# Side-chain edits to a nanobody against lumazine synthase

An exposed helical glutamate marked the site on the target, 6,7-dimethyl-8-ribityllumazine synthase from Gammaproteobacteria, an enzyme of riboflavin biosynthesis. The binder was a nanobody, and each new design was compared with the best so far, termed the working design. All structures and binding changes came from computational prediction, and none was measured.

Target sequence: MAIRELAPRRPGRGIRIGIAAAEFNRFITDQLLEGALDALRRAGVDDDAITLAWVPGAYELPLAADRLLAAGCDGVVTLGAVIRGGTPHFDYVAGECASGCMRVGLDHGKPVVFGVLTTDTIEQALERAAVDEGNKGYDVTNGLLQMIALVDELTPGEGGNE

Starting nanobody sequence: QVQLVESGGGLVQAGGSLRLSCAASGRTSIILALAWFRQAPGKEREFVAAVTLSGYTKYADSVKGRFTISRDNAKNTVFLQMNSLKPEDTAVYYCAASEYSRGLSSEEEYAYWGQGTQVTVSS

The two are predicted to dock like this:
């Protein structure tokens, strides 16, 4: 095949990971965090290479992600749950959080993954935060690792590929 | 490393109850999941139940509604409350610990194992 394929892979170097976790609906966020930490441990990321920041709610996740990247993290996992109440107002919060996290990643040229559940019910959120299967925190964290490796391969310079 | 010591096994009549305990010692800070497996004579070892550090639980279908797993994180102890016991529950019950919190029903995910405790359920 003549196409240069940048296949899915994990980073070939030591990396620093930020985690921004929302305290609102903490019982769900704790499960998402457990999944994210499982993914990082399986990838060989030492605990001392992880910076965990708790914020009040999903609205604060973009700023925390920005500050974690500025502090030297190679990528950020954002975690939280927004459960629809009886109004569409909370859907706007989830949308602003997603847009903000995307912008932070683009502005820094580093991945910020969106591990925030936006569901109609608590039961739906618990299913997507099940630690053993379907855990969004686990899945997006593996995606983060793939993106860090991709960014390294596409970044000009000697230190991007080890 | 991590050592696991089970207790609470014994002989019980069908319909009865037992409570198993497993105490973890050593490098317990690395433990994310604690589980129970069991092996009946002549059968493969099978998953019974697991609990993670956050309190997430998983049960084998054959024990749902009858068995309850719980843990005391401060003491690194896991418990298995077994109610409505059946002769089919007769087995050696093993405590297991993992550095991971996924793949809870897969015995290959558990690096640390106790020596087992016998549970016998008579008709």
């Amino acid at each position: 095949m003549a196409i240069r394929e940048l296949a899915p892979r994990r980073p070939g170097r030591g990396i620093r990971i930020g985690i921004a976790a929302a305290e609102f609906n903490r019982f769900i966020t704790d499960q998402l965090l457990e999944g994210a930490l499982d993914a990082l441990r399986r990838a060989g990321v030492d605990d001392d290479a992880i910076t965990l920041a708790w914020v009040p709610g999903a609205y604060e996740l973009p700023l925390a992600a920005d500050r974690l990247l500025a502090a030297g993290c190679d990528g950020v996992v954002t975690l939280g749950a927004v459960i629809r109440g009886g109004t569409p107002h909370f859907d706007y919060v989830a949308g602003e959080c997603a847009s903000g996290c995307m912008r932070v990643g683009l502005d820094h040229g580093k991945p910020v993954v969106f591990g925030v559940l936006t569901t109609d019910t608590i039961e739906q959120a618990l299913e997507r935060a099940a630690v053993d299967e379907g855990n969004k925190g686990y899945d997006v964290t593996n995606g983060l690792l793939q993106m860090i490796a991709l960014v390294d391969e596409l970044t000009p310079g000697e230190g991007g590929n080890e | 490393q991590v050592q696991l010591v089970e207790s609470g096994g014994g002989l019980v009549q069908a319909g009865g109850s037992l409570r198993l305990s497993c105490a973890a010692s050593g490098r317990t800070s690395i433990i994310l999941a604690l589980a129970w497996f069991r092996q009946a004579p002549g059968k493969e070892r099978e998953f019974v139940a697991a609990v993670t550090l956050s309190g997430y639980t998983k049960y084998a279908d054959s024990v749902k509604g009858r068995f309850t797993i719980s843990r005391d994180n401060a003491k690194n102890t896991v418990f298995l409350q077994m109610n409505s016991l059946k002769p089919e529950d007769t087995a050696v019950y093993y405590c297991a610990a993992s550095e991971y919190s996924r793949g809870l029903s897969s015995e290959e995910e558990y690096a640390y194992w106790g020596q087992g405790t016998q549970v016998t359920v008579s008709s």

Numbering runs sequentially along each chain and follows no antibody scheme. The glutamate, target Glu34, shared a helix with Asp38, Arg41 and Arg42, beside a loop bearing Val131 and Asp132. In the starting model, the nanobody's CDR2 loop met the glutamate, CDR1 reached Arg41, and CDR3 spanned helix and loop. All edits below were made in the nanobody.

## 1. Ile30 to Glu and Arg102 to Lys

Ile30 in CDR1 hydrogen-bonded to target Arg41 through its backbone. Arg102 in CDR3 made backbone bonds to target Asp38 and Arg42, lay against Asp38, Asp132 and Tyr138, and bonded to the Val131 backbone. Predicted binding under these edits was essentially preserved, and the starting sequence remained the working design.

Both new residues kept their backbone bonds, while Lys102 lost the contacts with target Val131 and Asp132. Main-chain bonds can survive a change of side chain, which may explain the tolerance.

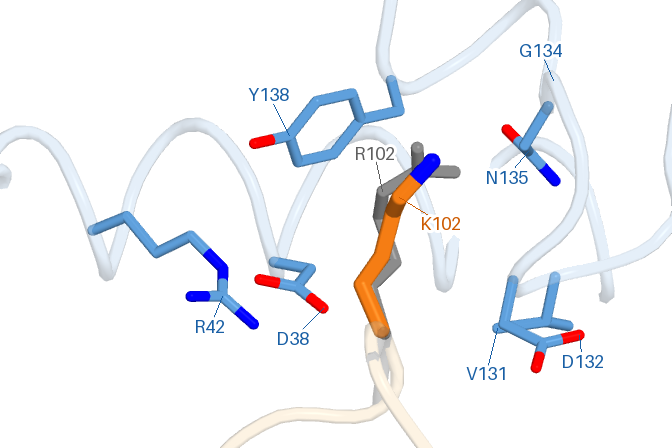
Arg102 to Lys near target Asp38, Arg42, Val131, Asp132 and Tyr138, with the old side chain gray, the new one orange and target residues blue. Each close-up shows one of several predicted models, with close polar atoms joined by dashes; a bond that most other predictions lack is treated as absent in the text.

## 2. Ser54 to His and Leu104 to Arg

Ser54 in CDR2 bonded to target Glu34 through both backbone and hydroxyl. Leu104 in CDR3 rested against target Asp132 and made a backbone bond to it. The nanobody carrying these edits was predicted to fall far short of the working design.

The model could not place it reliably, so no new contacts could be read. Histidine may have crowded the serine's space, but the two edits could not be separated.

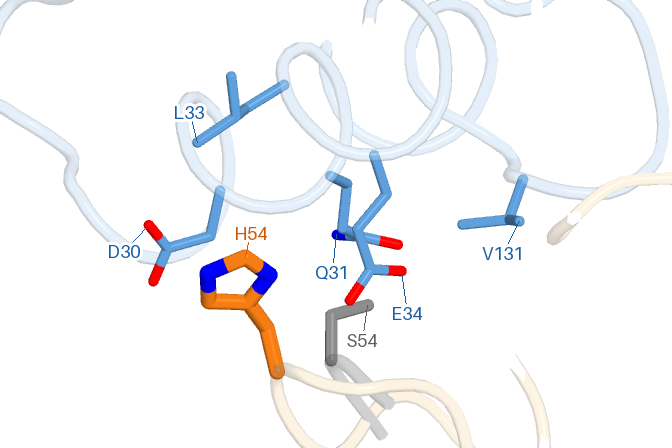
Ser54 to His beside target Asp30, Gln31 and Glu34.

## 3. Ser54 to Tyr and Tyr56 to Lys

Both edits fell in CDR2, where Ser54 held target Glu34 and Tyr56 covered target Ala130, Val131 and Asp132. The prediction for the pair was severely impaired binding.

No dependable binding geometry emerged. Lysine might seem suited to the nearby target Asp132, but any benefit could not be judged alongside a bulky replacement for the serine.

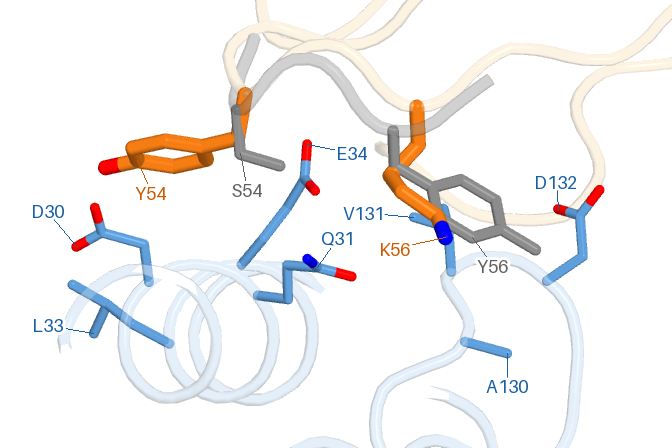
Tyr56 to Lys and Ser54 to Tyr, with target Gln31, Glu34, Ala130, Val131 and Asp132.

## 4. Tyr100 to Gln and Glu109 to Tyr

In CDR3, Tyr100 lay across target Asp38, Arg41 and Arg42, and Glu109 formed a salt bridge with Arg42. Modelled binding under these edits was greatly weakened.

The nanobody's position became uncertain. Target Arg42 had been deprived of both an aromatic neighbour and a counter-charge, and either loss could have been responsible.

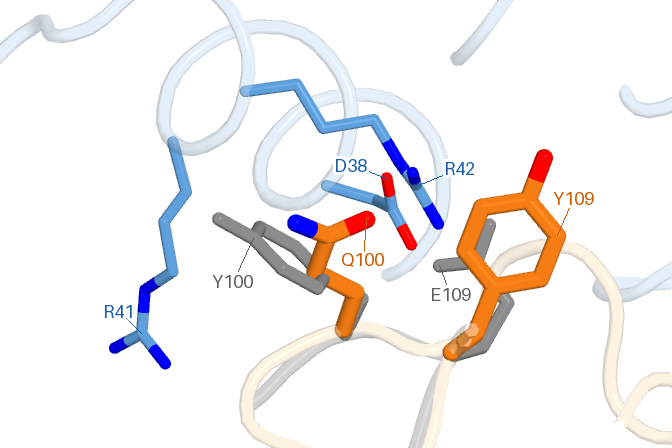
Tyr100 to Gln and Glu109 to Tyr, laid onto the earlier design's pose beside target Asp38, Arg41 and Arg42.

## 5. Leu53 to Phe and Glu99 to Lys

Leu53 in CDR2 and Glu99 in CDR3 engaged the target through backbone hydrogen bonds, to Glu34 and Arg41 respectively. This nanobody was predicted to outperform the working design and replaced it, carrying both edits forward.

Phe53 and Lys99 kept the same bonds, and nanobody Arg102 no longer rested against target Asp132. These contacts did not explain the gain, and neither edit could be credited alone.

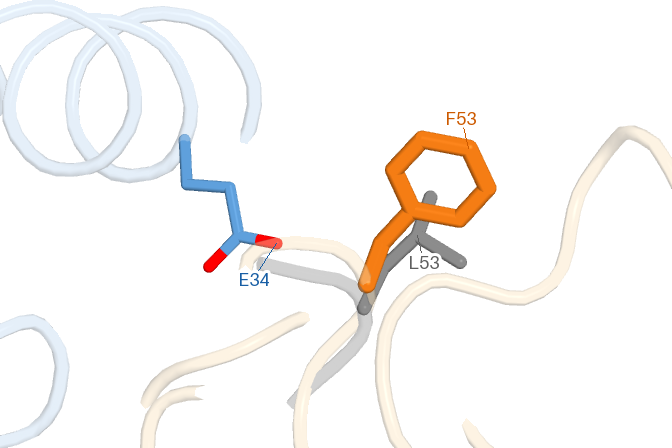
Leu53 to Phe next to target Glu34.

## 6. Tyr100 to Val

This single edit removed the CDR3 ring that spanned target Asp38, Arg41 and Arg42. The model indicated impaired binding, and the tyrosine was retained.

Val100 still touched target Asp38 and Arg42 but no longer reached Arg41. A broad aromatic face can lie along arginine side chains, and the short, branched valine probably covered too little of this surface.

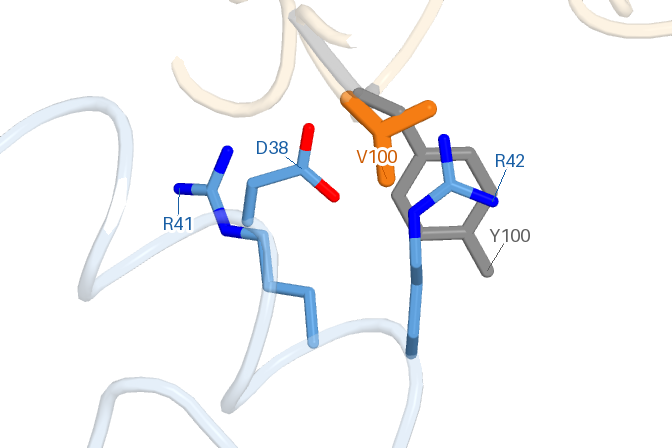
Tyr100 to Val against target Asp38, Arg41 and Arg42.

## 7. Thr52 to Ser and Ser101 to Leu

Thr52 in CDR2 touched and hydrogen-bonded to target Glu34, while Ser101 in CDR3 made a backbone bond to target Asp38. Binding under these edits was predicted to be much poorer.

Ser52 kept only the hydrogen bond, and Leu101 kept its backbone bond while pressing against target Glu34, Asp38 and Val131. Nanobody Arg102 gained a salt bridge to target Asp139, but it and Tyr100 lost their packing against Asp38, as did Tyr56 against Asp132. The larger leucine may have displaced its neighbours, although the edit at 52 could also have contributed.

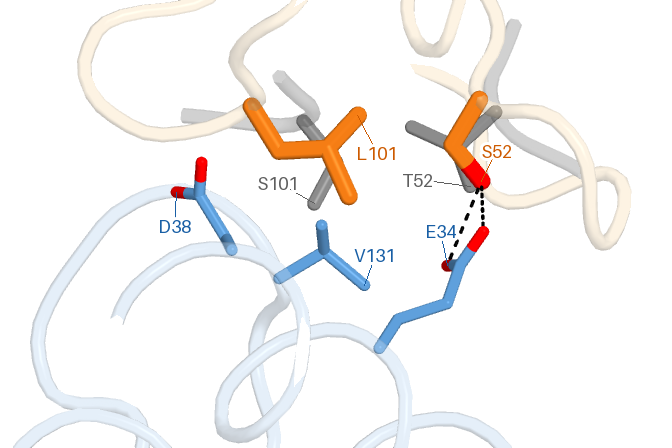
Ser101 to Leu and Thr52 to Ser, near target Glu34, Asp38 and Val131.

## 8. Tyr56 to Ser

The ring of Tyr56 in CDR2 had rested on the target loop at Ala130, Val131 and Asp132. The nanobody with serine here surpassed the working design in predicted binding and took its place.

Ser56 touched only target Val131. Nanobody Leu104 lost its packing against target Asp132, while Ser101 gained a hydrogen bond to the backbone of target Glu34. A smaller residue may have let the nanobody settle more favorably against the helix, despite covering less of the loop.

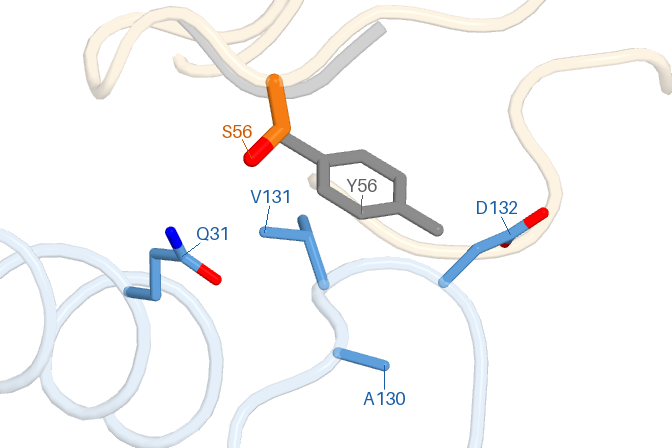
Tyr56 to Ser, with target Gln31, Ala130, Val131 and Asp132.

## 9. Ser54 to Asn and Arg102 to Asn

Ser54 now nestled against target Asp30, Gln31 and Glu34, still bonded to the glutamate. Arg102 made backbone bonds to target Asp38 and Arg42 and lay against Asp38 and Tyr138. The computed result was a large loss of binding.

The complex was too uncertain for contacts to be assigned. Asparagine is bulkier than serine and lacks the reach and charge of arginine, so both CDR2 and CDR3 may have fitted less well.

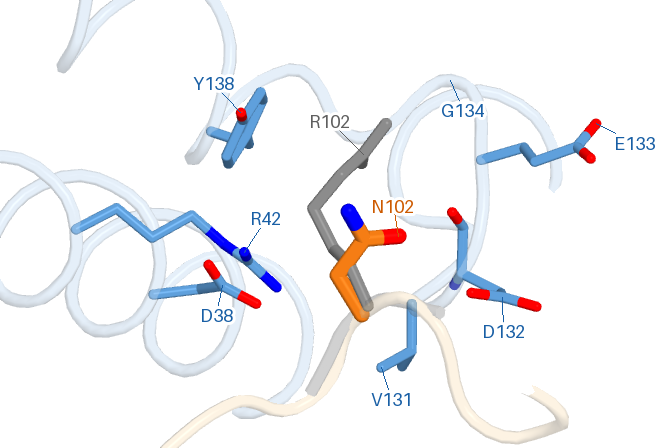
Arg102 to Asn, laid onto the earlier design's pose near target Asp38, Arg42, Asp132 and Tyr138.

## 10. Ser54 to Ala and Arg102 to Gln

These edits removed the hydroxyl that bonded to target Glu34 and the positive side chain lying against target Asp38 and Tyr138. Predicted binding was reduced, and the working design stood.

Ala54 made backbone bonds to target Gln31 and Glu34 but had no side-chain bond. Gln102 kept the arginine's contacts and added target Val131 and Asp132. Elsewhere, nanobody Leu32 and Thr52 gained contact with target Glu34, Ser56 traded Val131 for a bond to Gln31, and Gly103 lost its bond to Asp132. The new contacts apparently did not make up for the missing hydroxyl, the missing charge, or both.

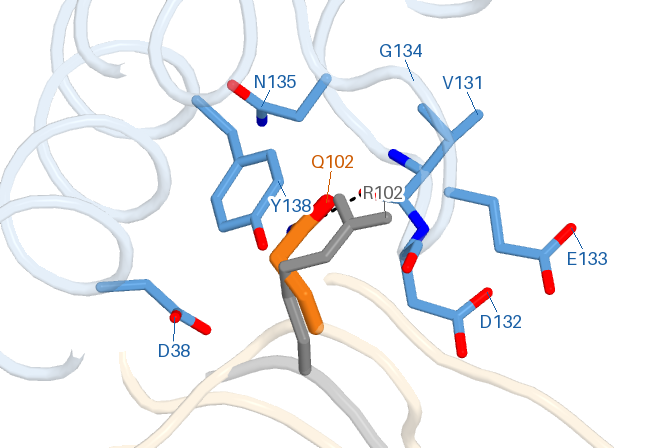
Arg102 to Gln among target Asp38, Val131, Asp132 and Tyr138.

## 11. Leu32 to Asn and Tyr100 to Thr

Leu32 in CDR1 touched target Leu37 and Arg41, and Tyr100 covered Arg41 together with Asp38 and Arg42. The nanobody bearing both edits was expected to bind far less well than the working design.

It found no well-defined place on the target. Two small polar residues probably left the surface around target Arg41 poorly covered, in keeping with the result for valine at 100.

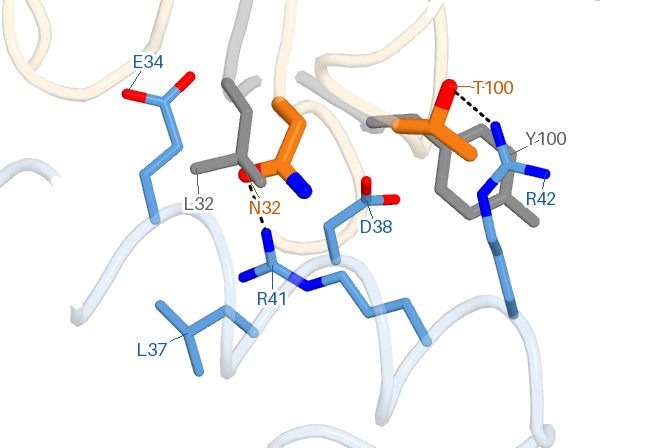
Tyr100 to Thr and Leu32 to Asn, beside target Leu37, Asp38, Arg41 and Arg42.

## 12. Ser54 to Tyr

Ser54, which lay against target Asp30, Gln31 and Glu34 and bonded to the last, was here edited alone. The model returned sharply impaired binding.

Tyr54 kept the backbone bond and touched target Asp30 and Glu34, but lost Gln31 and the side-chain bond to the glutamate. New contacts from nanobody Thr52, Arg102 and Leu104 did not compensate. The position appeared to need a hydroxyl close to the backbone, and this edit alone could have accounted for the loss in design 3.

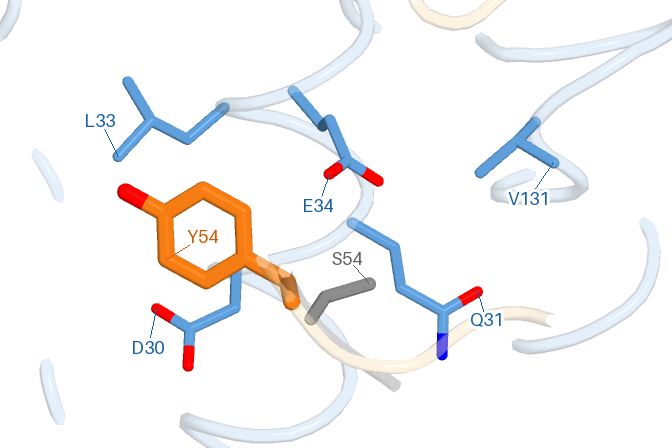
Ser54 to Tyr beside target Asp30, Gln31 and Glu34.

## 13. Ser101 to Ala and Arg102 to Asn

Ser101 bonded to the backbone of target Glu34 and, through its own backbone, to Asp38. Its neighbour Arg102 lay against target Asp38 and Tyr138. Binding under these edits was computed to be weaker.

Both positions kept their main-chain bonds, but Ala101 merely touched target Glu34. Asn102 bonded to target Asp38 and the Asp132 backbone while losing its packing against Asp38 and Tyr138. Loss of either the hydroxyl or the long cation could explain the decline. Because Asn102 allowed a defined complex here, Asn54 probably contributed to the larger loss in design 9.

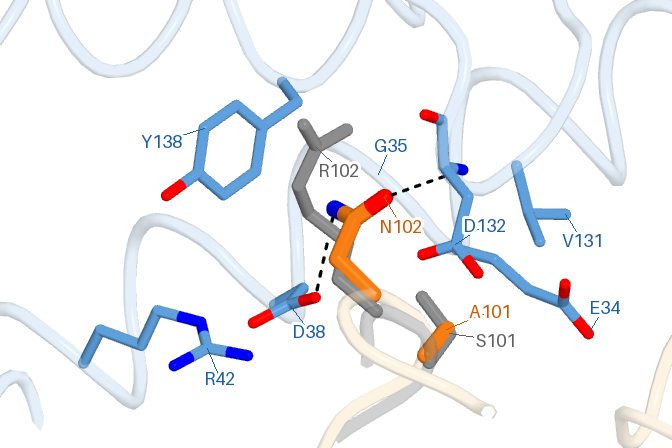
Arg102 to Asn and Ser101 to Ala, with target Glu34, Asp38, Arg42, Asp132 and Tyr138.

## 14. Ser54 to Ala and Tyr100 to Lys

The original residues supplied the hydroxyl bond to target Glu34 and the ring over target Asp38, Arg41 and Arg42. This nanobody trailed the working design by a wide margin in predicted binding.

Ala54 held target Glu34 only through its backbone. Lys100 lost target Arg41 and brought a positive charge close to Arg42, while nanobody Arg102 lost its backbone bond to Asp38. Repulsion may have compounded the loss of the ring and hydroxyl.

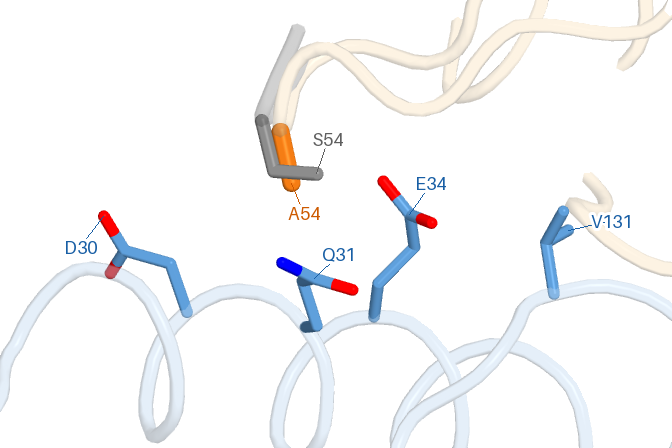
Ser54 to Ala near target Asp30, Gln31 and Glu34.

## 15. Phe53 to Leu and Ser56 to Pro

In CDR2, Phe53 made a backbone bond to target Glu34, and Ser56 touched target Val131. The edit at 53 restored the starting residue. The prediction was improved binding, and this became the working design.

Leu53 kept the backbone bond, while Pro56 contacted target Gln31 as well as Val131. The compact proline ring may have filled this space and steadied the loop, although its effect was not isolated from the reversion.

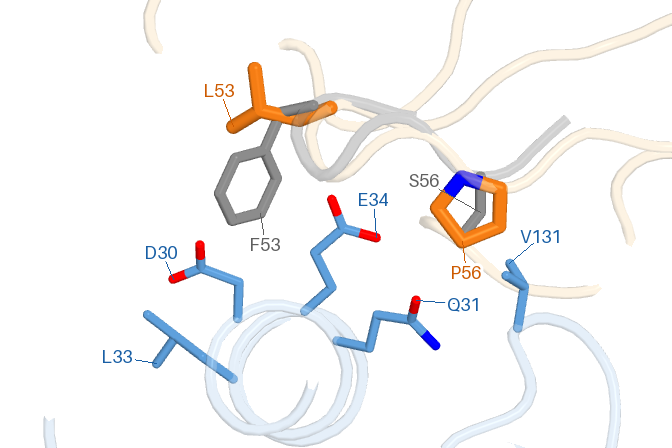
Ser56 to Pro and Phe53 to Leu, with target Gln31, Glu34 and Val131.

## 16. Ser54 to Lys and Glu109 to Asp

Ser54 still sat against target Asp30, Gln31 and Glu34, and Glu109 in CDR3 paired with target Arg42. Predicted binding under these edits was heavily impaired, and neither was kept.

The model gave no trustworthy arrangement of the complex. Lysine complemented the nearby acids in charge but was probably too long for the position, while the shorter aspartate may have struggled to reach target Arg42.

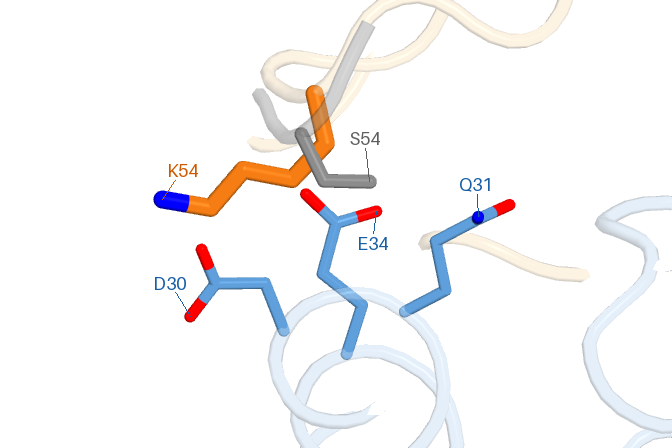
Ser54 to Lys beside target Asp30, Gln31 and Glu34.

## The final design and what the target favors

Design 15 was the best overall, with a confidently modelled interface and far better predicted binding than the start. It differed from the starting nanobody only by Tyr56 to Pro and Glu99 to Lys.

Final nanobody sequence: QVQLVESGGGLVQAGGSLRLSCAASGRTSIILALAWFRQAPGKEREFVAAVTLSGPTKYADSVKGRFTISRDNAKNTVFLQMNSLKPEDTAVYYCAASKYSRGLSSEEEYAYWGQGTQVTVSS

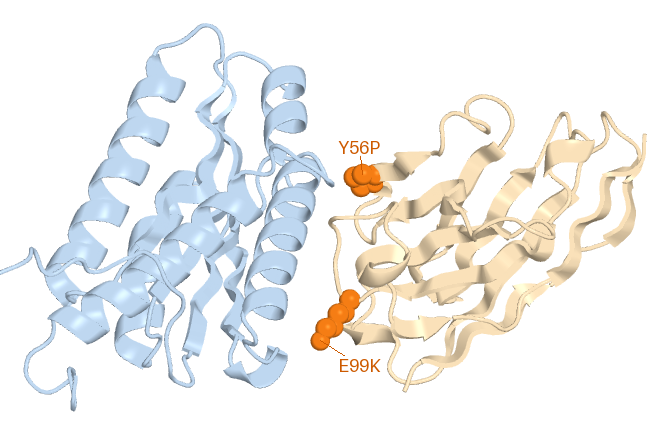
The whole final complex, with the target pale blue, the nanobody pale orange and side chains that differ from the start as orange spheres.

The predictions favored a small hydroxyl residue at nanobody position 54, bonded to target Glu34, and a broad aromatic residue at 100, lying across target Asp38, Arg41 and Arg42. Every design that replaced Ser54 or Tyr100 fared worse, including a single edit at each. At 56, beside target Val131, they favored a compact residue such as serine or proline over tyrosine.

Evidence from paired edits was less direct. It supported serine at nanobody position 101 and a long cation, arginine or lysine, at 102 near target Asp38 and Tyr138. It also supported keeping Leu32 against target Arg41, Thr52 at Glu34, Leu104 on the target loop and Glu109 opposite Arg42. Nanobody Lys58 formed a salt bridge with target Asp132 but was never varied. Positions 30, 53 and 99 bonded through the backbone and tolerated the changes tried.

The predictions argued against bulk at nanobody position 54 and probably 101, against short or positively charged side chains at 100, and against giving up the hydroxyl bond to target Glu34 for additional contacts elsewhere.